# Shaping a helical minibinder against chloroplast initiation factor IF-1

The starting design is a 92-residue helical minibinder, and the modelling finds no reliable way to seat it on its target. That target is chloroplast translation initiation factor IF-1 from flowering plants (Mesangiospermae). All structures and binding effects here are computed estimates that experiments would still have to confirm.

Target sequence: MKSGEVYLGMKEKRLIREGLITESLSNGMFRVQLNNKNIVMGYISGKIRKNLLRILPGDFVKIEMTHYDSNKGRIIYRL

Starting binder sequence: MMSLEELKKLKKEGEEEMDEILEREGMTWEEFYEEYGKFAEGALKVLGPEEFQEFALHILKDAKETDDPEDFADGMMALMILIEYLEEKAAQ

Modelled complex:
Amino acid sequence: MKSGEVYLGMKEKRLIREGLITESLSNGMFRVQLNNKNIVMGYISGKIRKNLLRILPGDFVKIEMTHYDSNKGRIIYRL
Amino acid sequence: MMSLEELKKLKKEGEEEMDEILEREGMTWEEFYEEYGKFAEGALKVLGPEEFQEFALHILKDAKETDDPEDFADGMMALMILIEYLEEKAAQ
């Protein structure tokens, strides 16, 4: 890509993972098993909570994580 | 674990941005607490105060990286709920 797009993308790179919801911990918080077998804590974003999207154990999700925190991520999409 | 004073300073640093977000969304402070507060209170119950602090700081750090006002709102509410919890414990 062009160098101009690189400077626009200088924010910390975001990593999208996929995983299985294994347990609902509270309203909006879940235990997620990633495809690499790691277990992380996922939380739904305010956008998803406003849209009343229901996420349940057994659902597959996309979870947004950063490279500096491998234990927590933001659930952005139900697959 | 950050001290209560350090957490309050962090909250104060974010309040102007939070005020701007609420004004832009047409949302009162009460509506903000109602919409975002139950999530944060639930997270505190599940994690306990030490892990909840890590969670709150993670969200706030992530919000700076994403430049997403909804993430910032989540992080600010978590920080506020943590401060309230710690203030209640300090008063006992």

## The end of helix 4 and its neighbours

T66I/D68E/A78L, when placed in the starting design, is predicted to shift binding favorably. The binder now takes up a defined position, with I66 on helix 4 grazing target R14 and R74. Binder E68 in the following loop and L78 on helix 5 have no consistent partner. Isoleucine may suit the hydrocarbon stems of the arginines better than polar threonine, but such light contact hardly explains the gain. All three changes are carried forward.

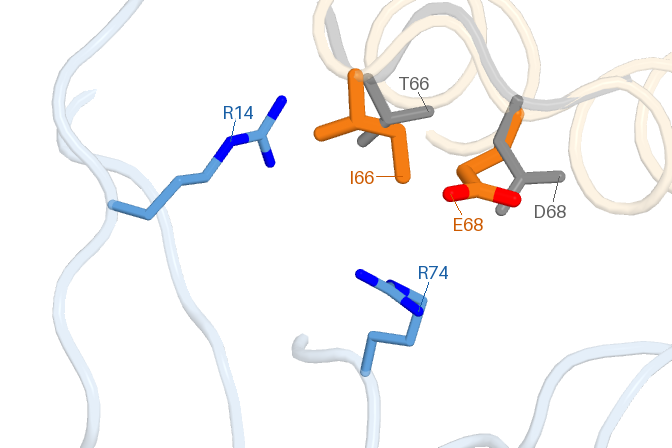
T66I and D68E near target R14 and R74, with the old binder laid onto the new pose, old side chains in gray, new ones in orange and target residues in blue. Throughout, dashed lines are the polar contacts of just the one model drawn; only those that persist from model to model count as bonds in the text.

## Helices 2 and 3

Binding-wise, the Y36E/A43N variant is predicted to be severely impaired. In the best design so far, Y36 on helix 2 brushes target R49 and K50, and A43 on helix 3 rests against target M29. The variant has no dependable position and is set aside. Glutamate might seem to suit those basic neighbours, but it removes an aromatic ring, and the larger, polar asparagine may fit poorly against methionine.

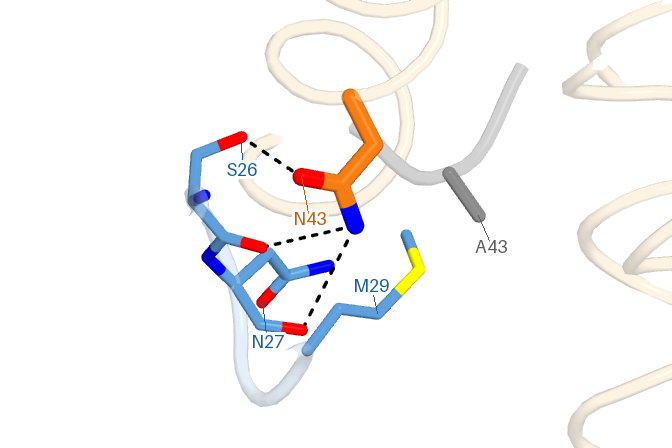
A43N beside target S26, N27 and M29.

V46E/E87K is a large predicted loss for binding. Binder V46 on helix 3 lies against target L25, whereas E87 on helix 5 has no regular contact. With both replaced, the binder no longer settles on the target. Putting a carboxylate into a hydrophobic contact is the likelier cause, though the charge reversal at 87 may contribute.

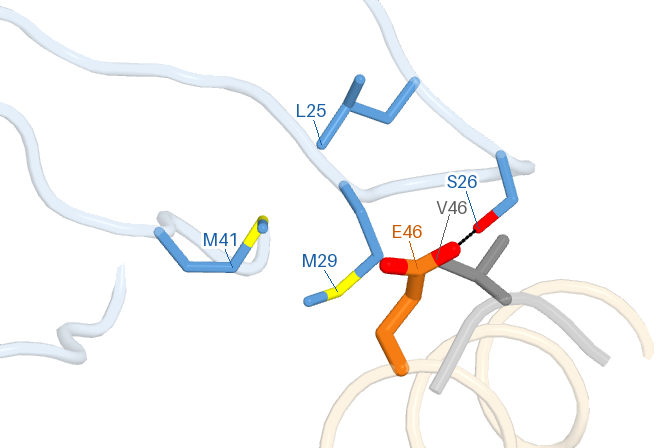
V46E with target L25, S26, M29 and M41.

A43Y/D74T, when placed in the best design so far, shifts predicted binding sharply for the worse, leaving no clear bound arrangement. Tyrosine may be too bulky for the spot where binder A43 meets target M29. On helix 5, D74 forms a salt bridge with target R49 and a hydrogen bond to the backbone of target G46, and neutral threonine cannot replace that charge pairing.

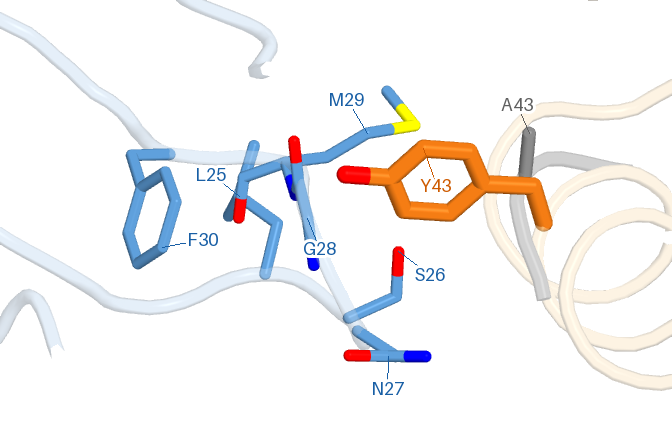
A43Y laid onto the earlier design's pose, beside the target stretch from L25 to F30.

## Around target Y43 and the basic helix

Binding-wise, the H58L/K61Q variant is computed to be about unchanged. On helix 4, binder H58 grazes target Y43 and Y68, and its leucine replacement grazes target D69 instead. Binder K61 has no lasting contact, while Q61 just reaches target Y68. Trading such marginal contacts appears to matter little, even though binder E70 also loses its salt bridge to target K50. Neither change is kept.

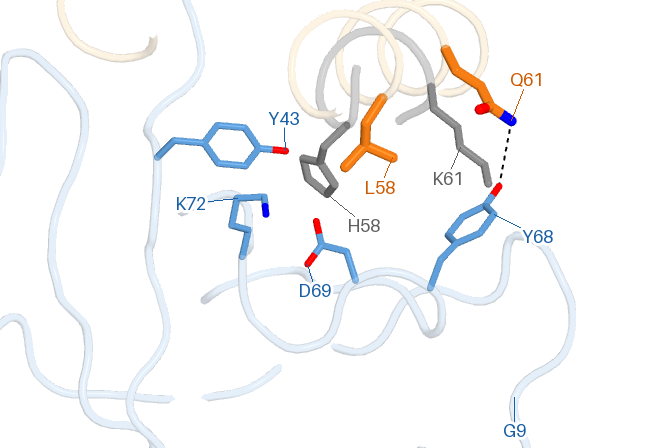
H58L and K61Q near target Y43, Y68, D69 and K72.

I59T/E70K is a heavy loss for modelled binding, and the binder's placement becomes uncertain. I59 on helix 4 presses against target Y43, and threonine offers that ring less nonpolar surface. Binder E70 on helix 5 lies against target K47, hydrogen-bonds to its backbone and pairs with target K50. A lysine here would probably be repelled by both.

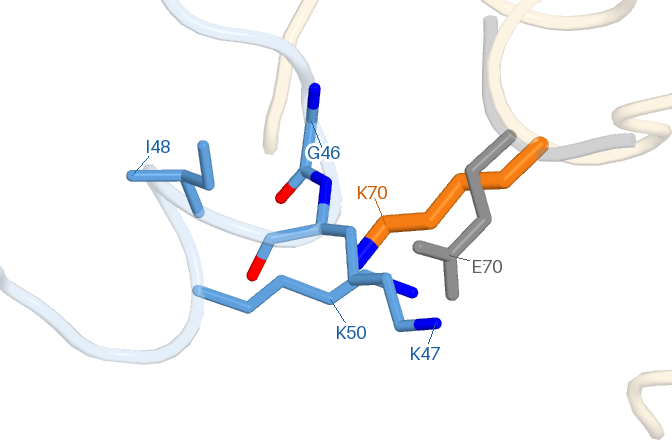
E70K laid onto the earlier design's pose, with target G46, K47, I48 and K50.

Introducing F55Q/D74L into the best design so far is expected to weaken binding greatly. Binder F55 on helix 4 nestles against target Y43 and K72, and glutamine swaps its broad nonpolar face for an amide. Leucine at binder position 74 can neither pair with target R49 nor hydrogen-bond through its side chain to target G46. Either loss could explain why no convincing complex emerges.

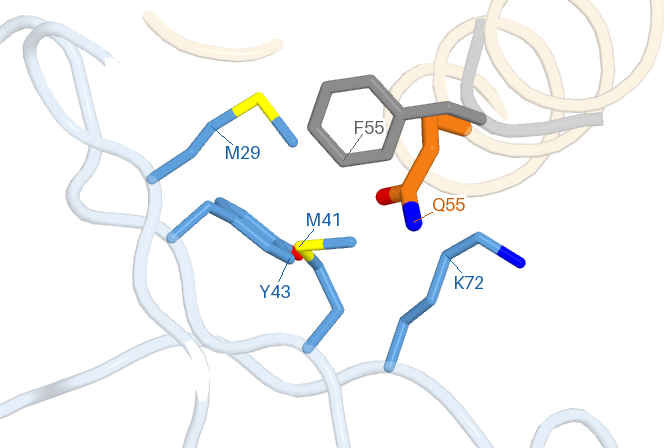
F55Q laid onto the earlier design's pose, among target M29, M41, Y43 and K72.

In predicted binding, the F39Y/D62I variant is badly impaired, with no settled position. Binder F39 on helix 2 fits against target G28, M29, Y43 and R49, where an added hydroxyl may lack room or a partner. Isoleucine also removes the salt bridge from D62, on helix 4, to target R14, so the hydroxyl alone cannot be blamed.

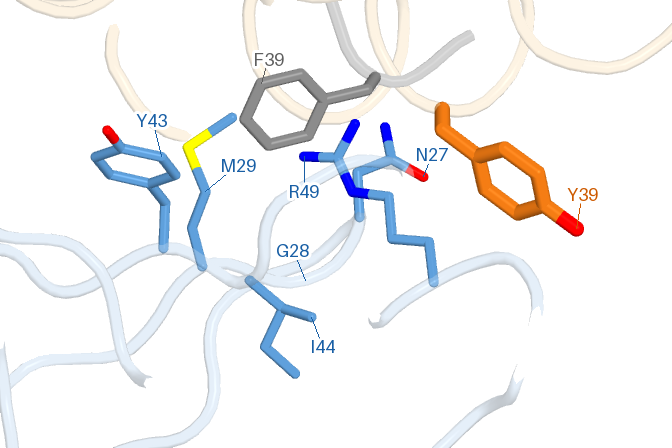
F39Y among target N27, G28, M29, Y43, I44 and R49.

F39Q/F55W/H58N is a major computed loss for binding. The binder gives up the F39 ring against target G28, M29, Y43 and R49, puts a larger ring where F55 meets target Y43 and K72, and alters the lightly engaged H58. It can no longer be placed reliably, plausibly because one site is underfilled and another crowded.

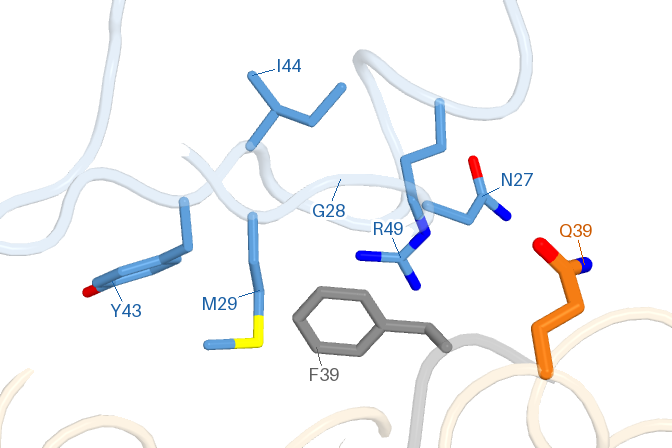
F39Q laid onto the earlier design's pose, near target G28, M29, Y43 and R49.

## Target L25 and the nearby methionines

G42A/V46L/D74I, when placed in the best design so far, produces a strongly unfavorable shift in predicted binding. Binder G42, in a loop, skims target S26, and V46 meets target L25, so both changes add bulk beside the same target loop. Isoleucine removes the binder carboxylate that engages target G46 and R49. As with the earlier D74 replacements, no defined complex results, which suggests that the aspartate matters, although it never changes alone.

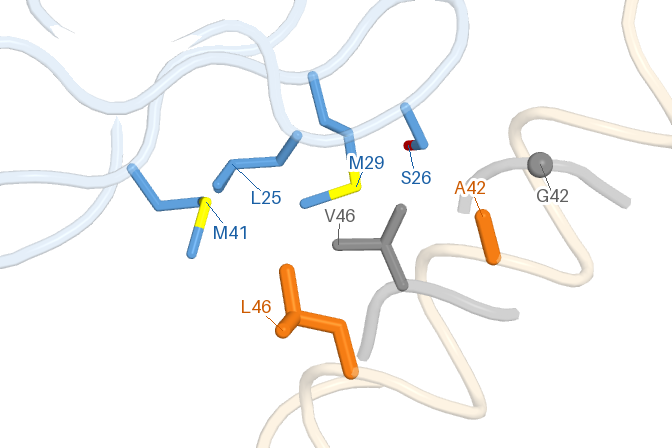
V46L and G42A beside target L25, S26, M29 and M41.

Binding-wise, the K38E/V46R variant is predicted to be improved. Binder R46 keeps valine's contact with target L25 and adds a salt bridge to target E23. Arginine seems suited to both jobs, having a hydrocarbon stem and a positive tip. On helix 2, E38 lightly meets target N27, whereas K38 has no regular partner.

Nearby, binder Y36 settles against target R49, and F39 gains contact with target N27 and a hydrogen bond from its backbone to target S26. Binder L47 loses contact with target M29. Both changes are carried forward.

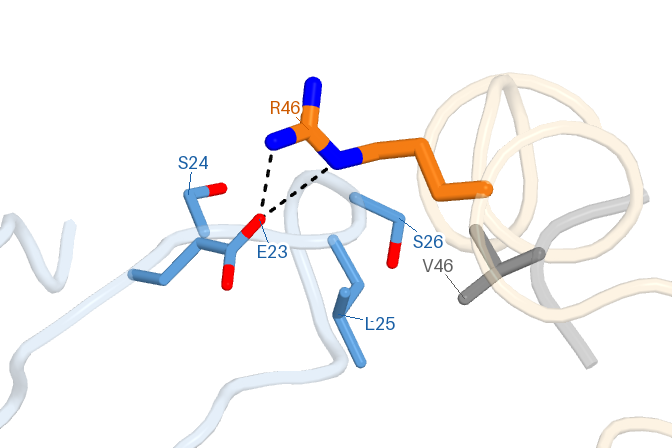
V46R with target E23, S24, L25 and S26.

R46H/F55Y is a steep loss for expected binding and leaves the binder without a clear seat. Histidine is shorter than arginine and mostly neutral, so it probably cannot maintain the bridge to target E23. Binder F55 is by now surrounded by target M29, M41, G42, Y43 and K72, where a tyrosine hydroxyl may be hard to accommodate.

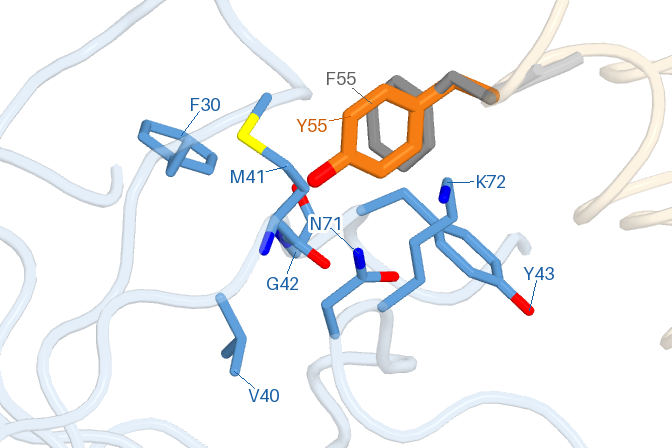
F55Y laid onto the earlier design's pose, near target M41, G42, Y43 and K72.

G37H/F55L, when placed in the best design so far, shifts predicted binding strongly for the better. Binder L55 retains the contacts with target M29, M41, Y43 and K72, giving up the one with G42. Position 37 on helix 2 has no consistent contact before or after.

Leucine may fit its site more comfortably, and replacing flexible glycine may steady the helix. The contacts alone do not explain the gain: binder D62 loses its hydrogen bond to target Y43 and approaches the like-charged target E64, while binder E65 loses its bridge to target R14. Both changes are carried forward.

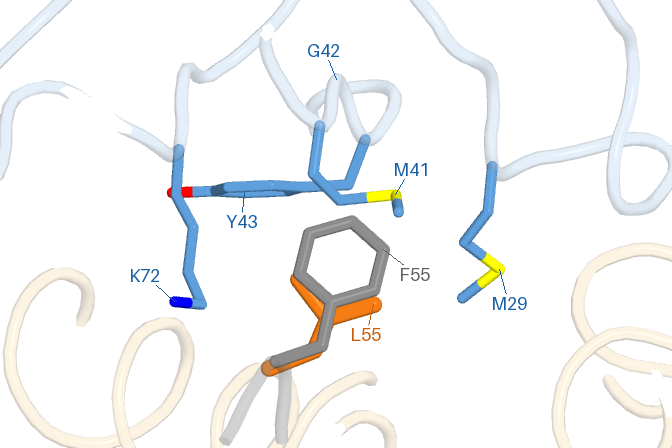
F55L among target M29, M41, G42, Y43 and K72.

In modelled binding, the E41K/R46E/L55F variant is greatly impaired. Binder loop residue E41 brushes target L25 and S26, a contact that lysine loses. R46, which now hydrogen-bonds to the backbone of target S24, gives way to a glutamate that keeps only the L25 contact. Binder F55 meets target M41, Y43 and K72 but misses M29.

Despite new contacts at binder F39, E70 and D74, the links from binder E25 to target K50, Y36 to target R49 and the F39 backbone to target S26 disappear. The binder appears to sit differently, and the design is set aside.

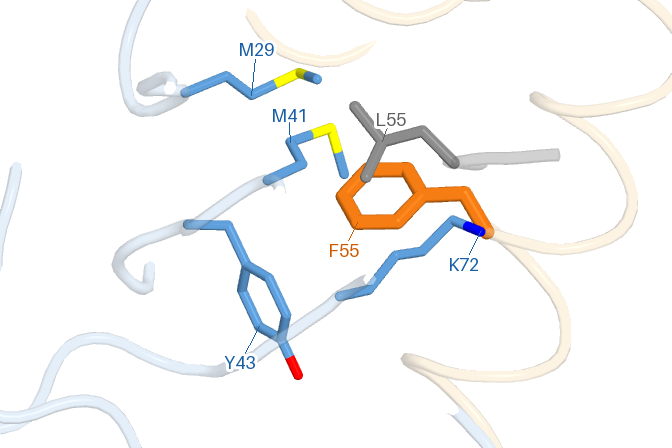
L55F with target M29, M41, Y43 and K72.

## From target R49 to the S26 loop

F32Q/E54Q is a predicted loss for binding. Before and after, binder position 32 on helix 2 only grazes target R49, and position 54 on helix 4 only grazes target K72. Elsewhere, binder E68 loses its salt bridge with target K47. The contacts at the changed positions offer no clear explanation.

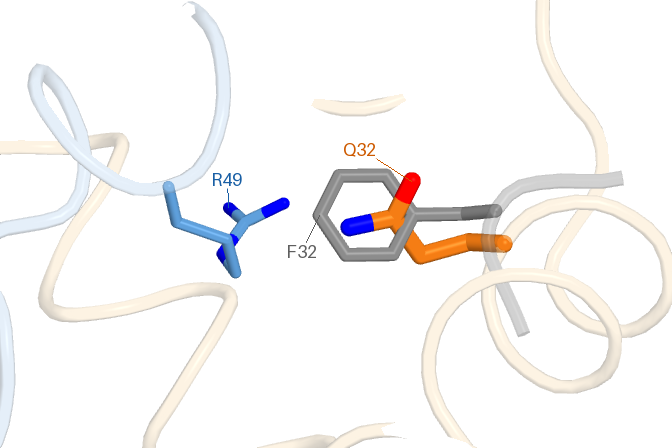
F32Q beside target R49.

Adding E70Q/L78Y to the best design so far gives a large unfavorable shift in computed binding. Binder E70 lies against target G46 and K50, while Q70 meets G46 and K47 and hydrogen-bonds to the K47 backbone. Binder L78 now rests on target M29, whereas Y78 merely skims target N27.

Binder R46 and L47 pick up contact with target M29. However, the F39 backbone trades its bonds to target S26 and G28 for one to N27, and binder E25 loses its bridge to target K50. Lost negative charge and added bulk may together disturb the fit.

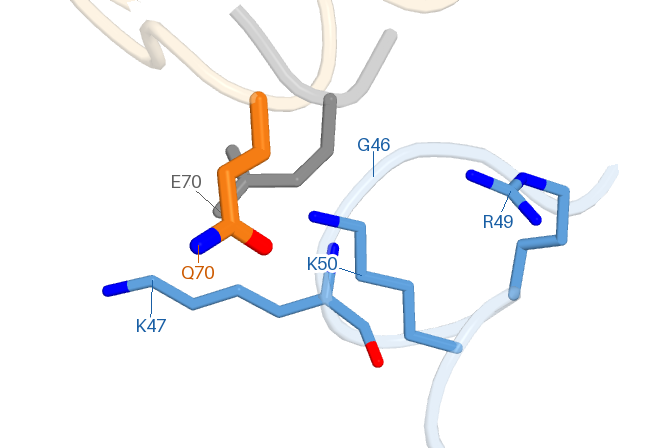
E70Q with target G46, K47, R49 and K50.

Binding-wise, the F39T/E51Q/H58R variant is expected to be severely impaired, and its position is unresolved. Threonine probably cannot fill the space of binder F39 against target N27, G28, I44 and R49. Binder H58 now lies against target Y43, D69 and K72 and hydrogen-bonds to D69, an arrangement the longer arginine may upset. E51 on helix 4 only brushes target R31 and M41, making it a less likely cause.

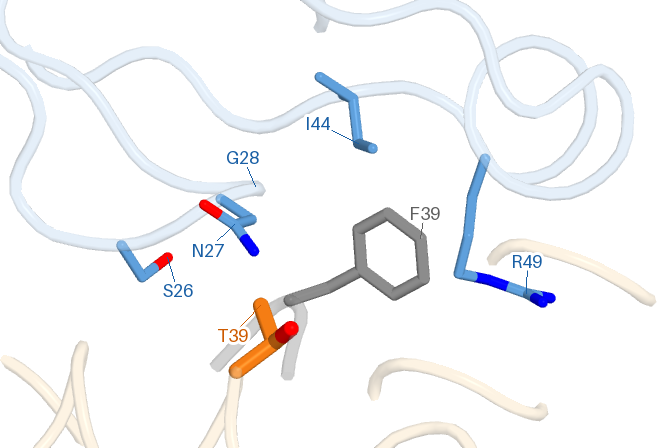
F39T laid onto the earlier design's pose, with target S26, N27, G28, I44 and R49.

R46V/E68D is a large loss for predicted binding. Both changes restore starting residues. Binder V46 touches target L25 and M29 but cannot make arginine's hydrogen bond to the S24 backbone. The shorter binder D68 pairs with target R74 instead of K47.

Binder F39 gains contact with target M29, and E70 bonds to the target K47 backbone. Once again, however, binder E25, Y36 and F39 lose their links to target K50, R49 and S26, respectively. One or both longer side chains may help hold the binder in register.

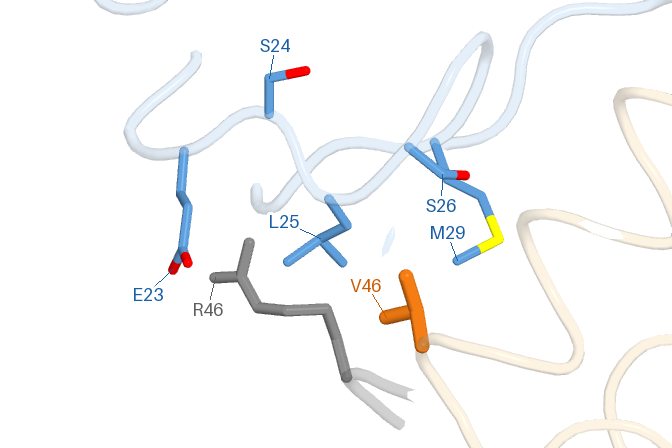
R46V beside target E23, S24, L25, S26 and M29.

## The interface as a whole

The best design overall combines G37H/K38E/V46R/F55L/T66I/D68E/A78L. It is predicted to bind far better than the starting design, and its interface is modelled with confidence.

Final binder sequence: MMSLEELKKLKKEGEEEMDEILEREGMTWEEFYEEYHEFAEGALKRLGPEEFQELALHILKDAKEIDEPEDFADGMMLLMILIEYLEEKAAQ

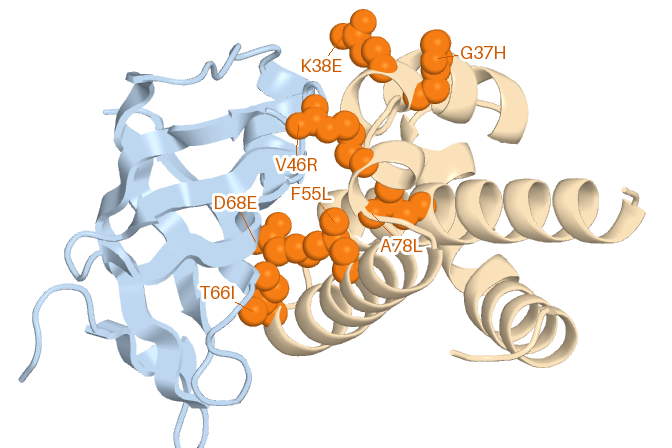
The whole final complex, with the target in pale blue, the binder in pale orange and side chains that differ from the start as orange spheres.

The predictions favor a closely fitted hydrophobic centre, although every design changes several residues and each positional preference is therefore an inference. On the binder, phenylalanine suits position 39, against target N27, G28, I44 and R49, with its backbone bonded to the target loop. Leucine suits 55, among target M29, M41, Y43 and K72. Binder L47, I59 and L78 extend this nonpolar surface, and arginine at 46 both covers target L25 and reaches a polar partner.

Around that centre, the predictions favor acidic binder residues facing the target's basic ones: E25 and E70 near target K50, D62 at target R14, E68 at target K47, D71 at target R74 and D74 at target R49. They disfavor designs that enlarge binder A43, put polar side chains at 39 or 59, place glutamine or an aromatic ring at 55, replace R46 with a shorter or acidic residue, or remove the negative charge at 62, 70 or 74.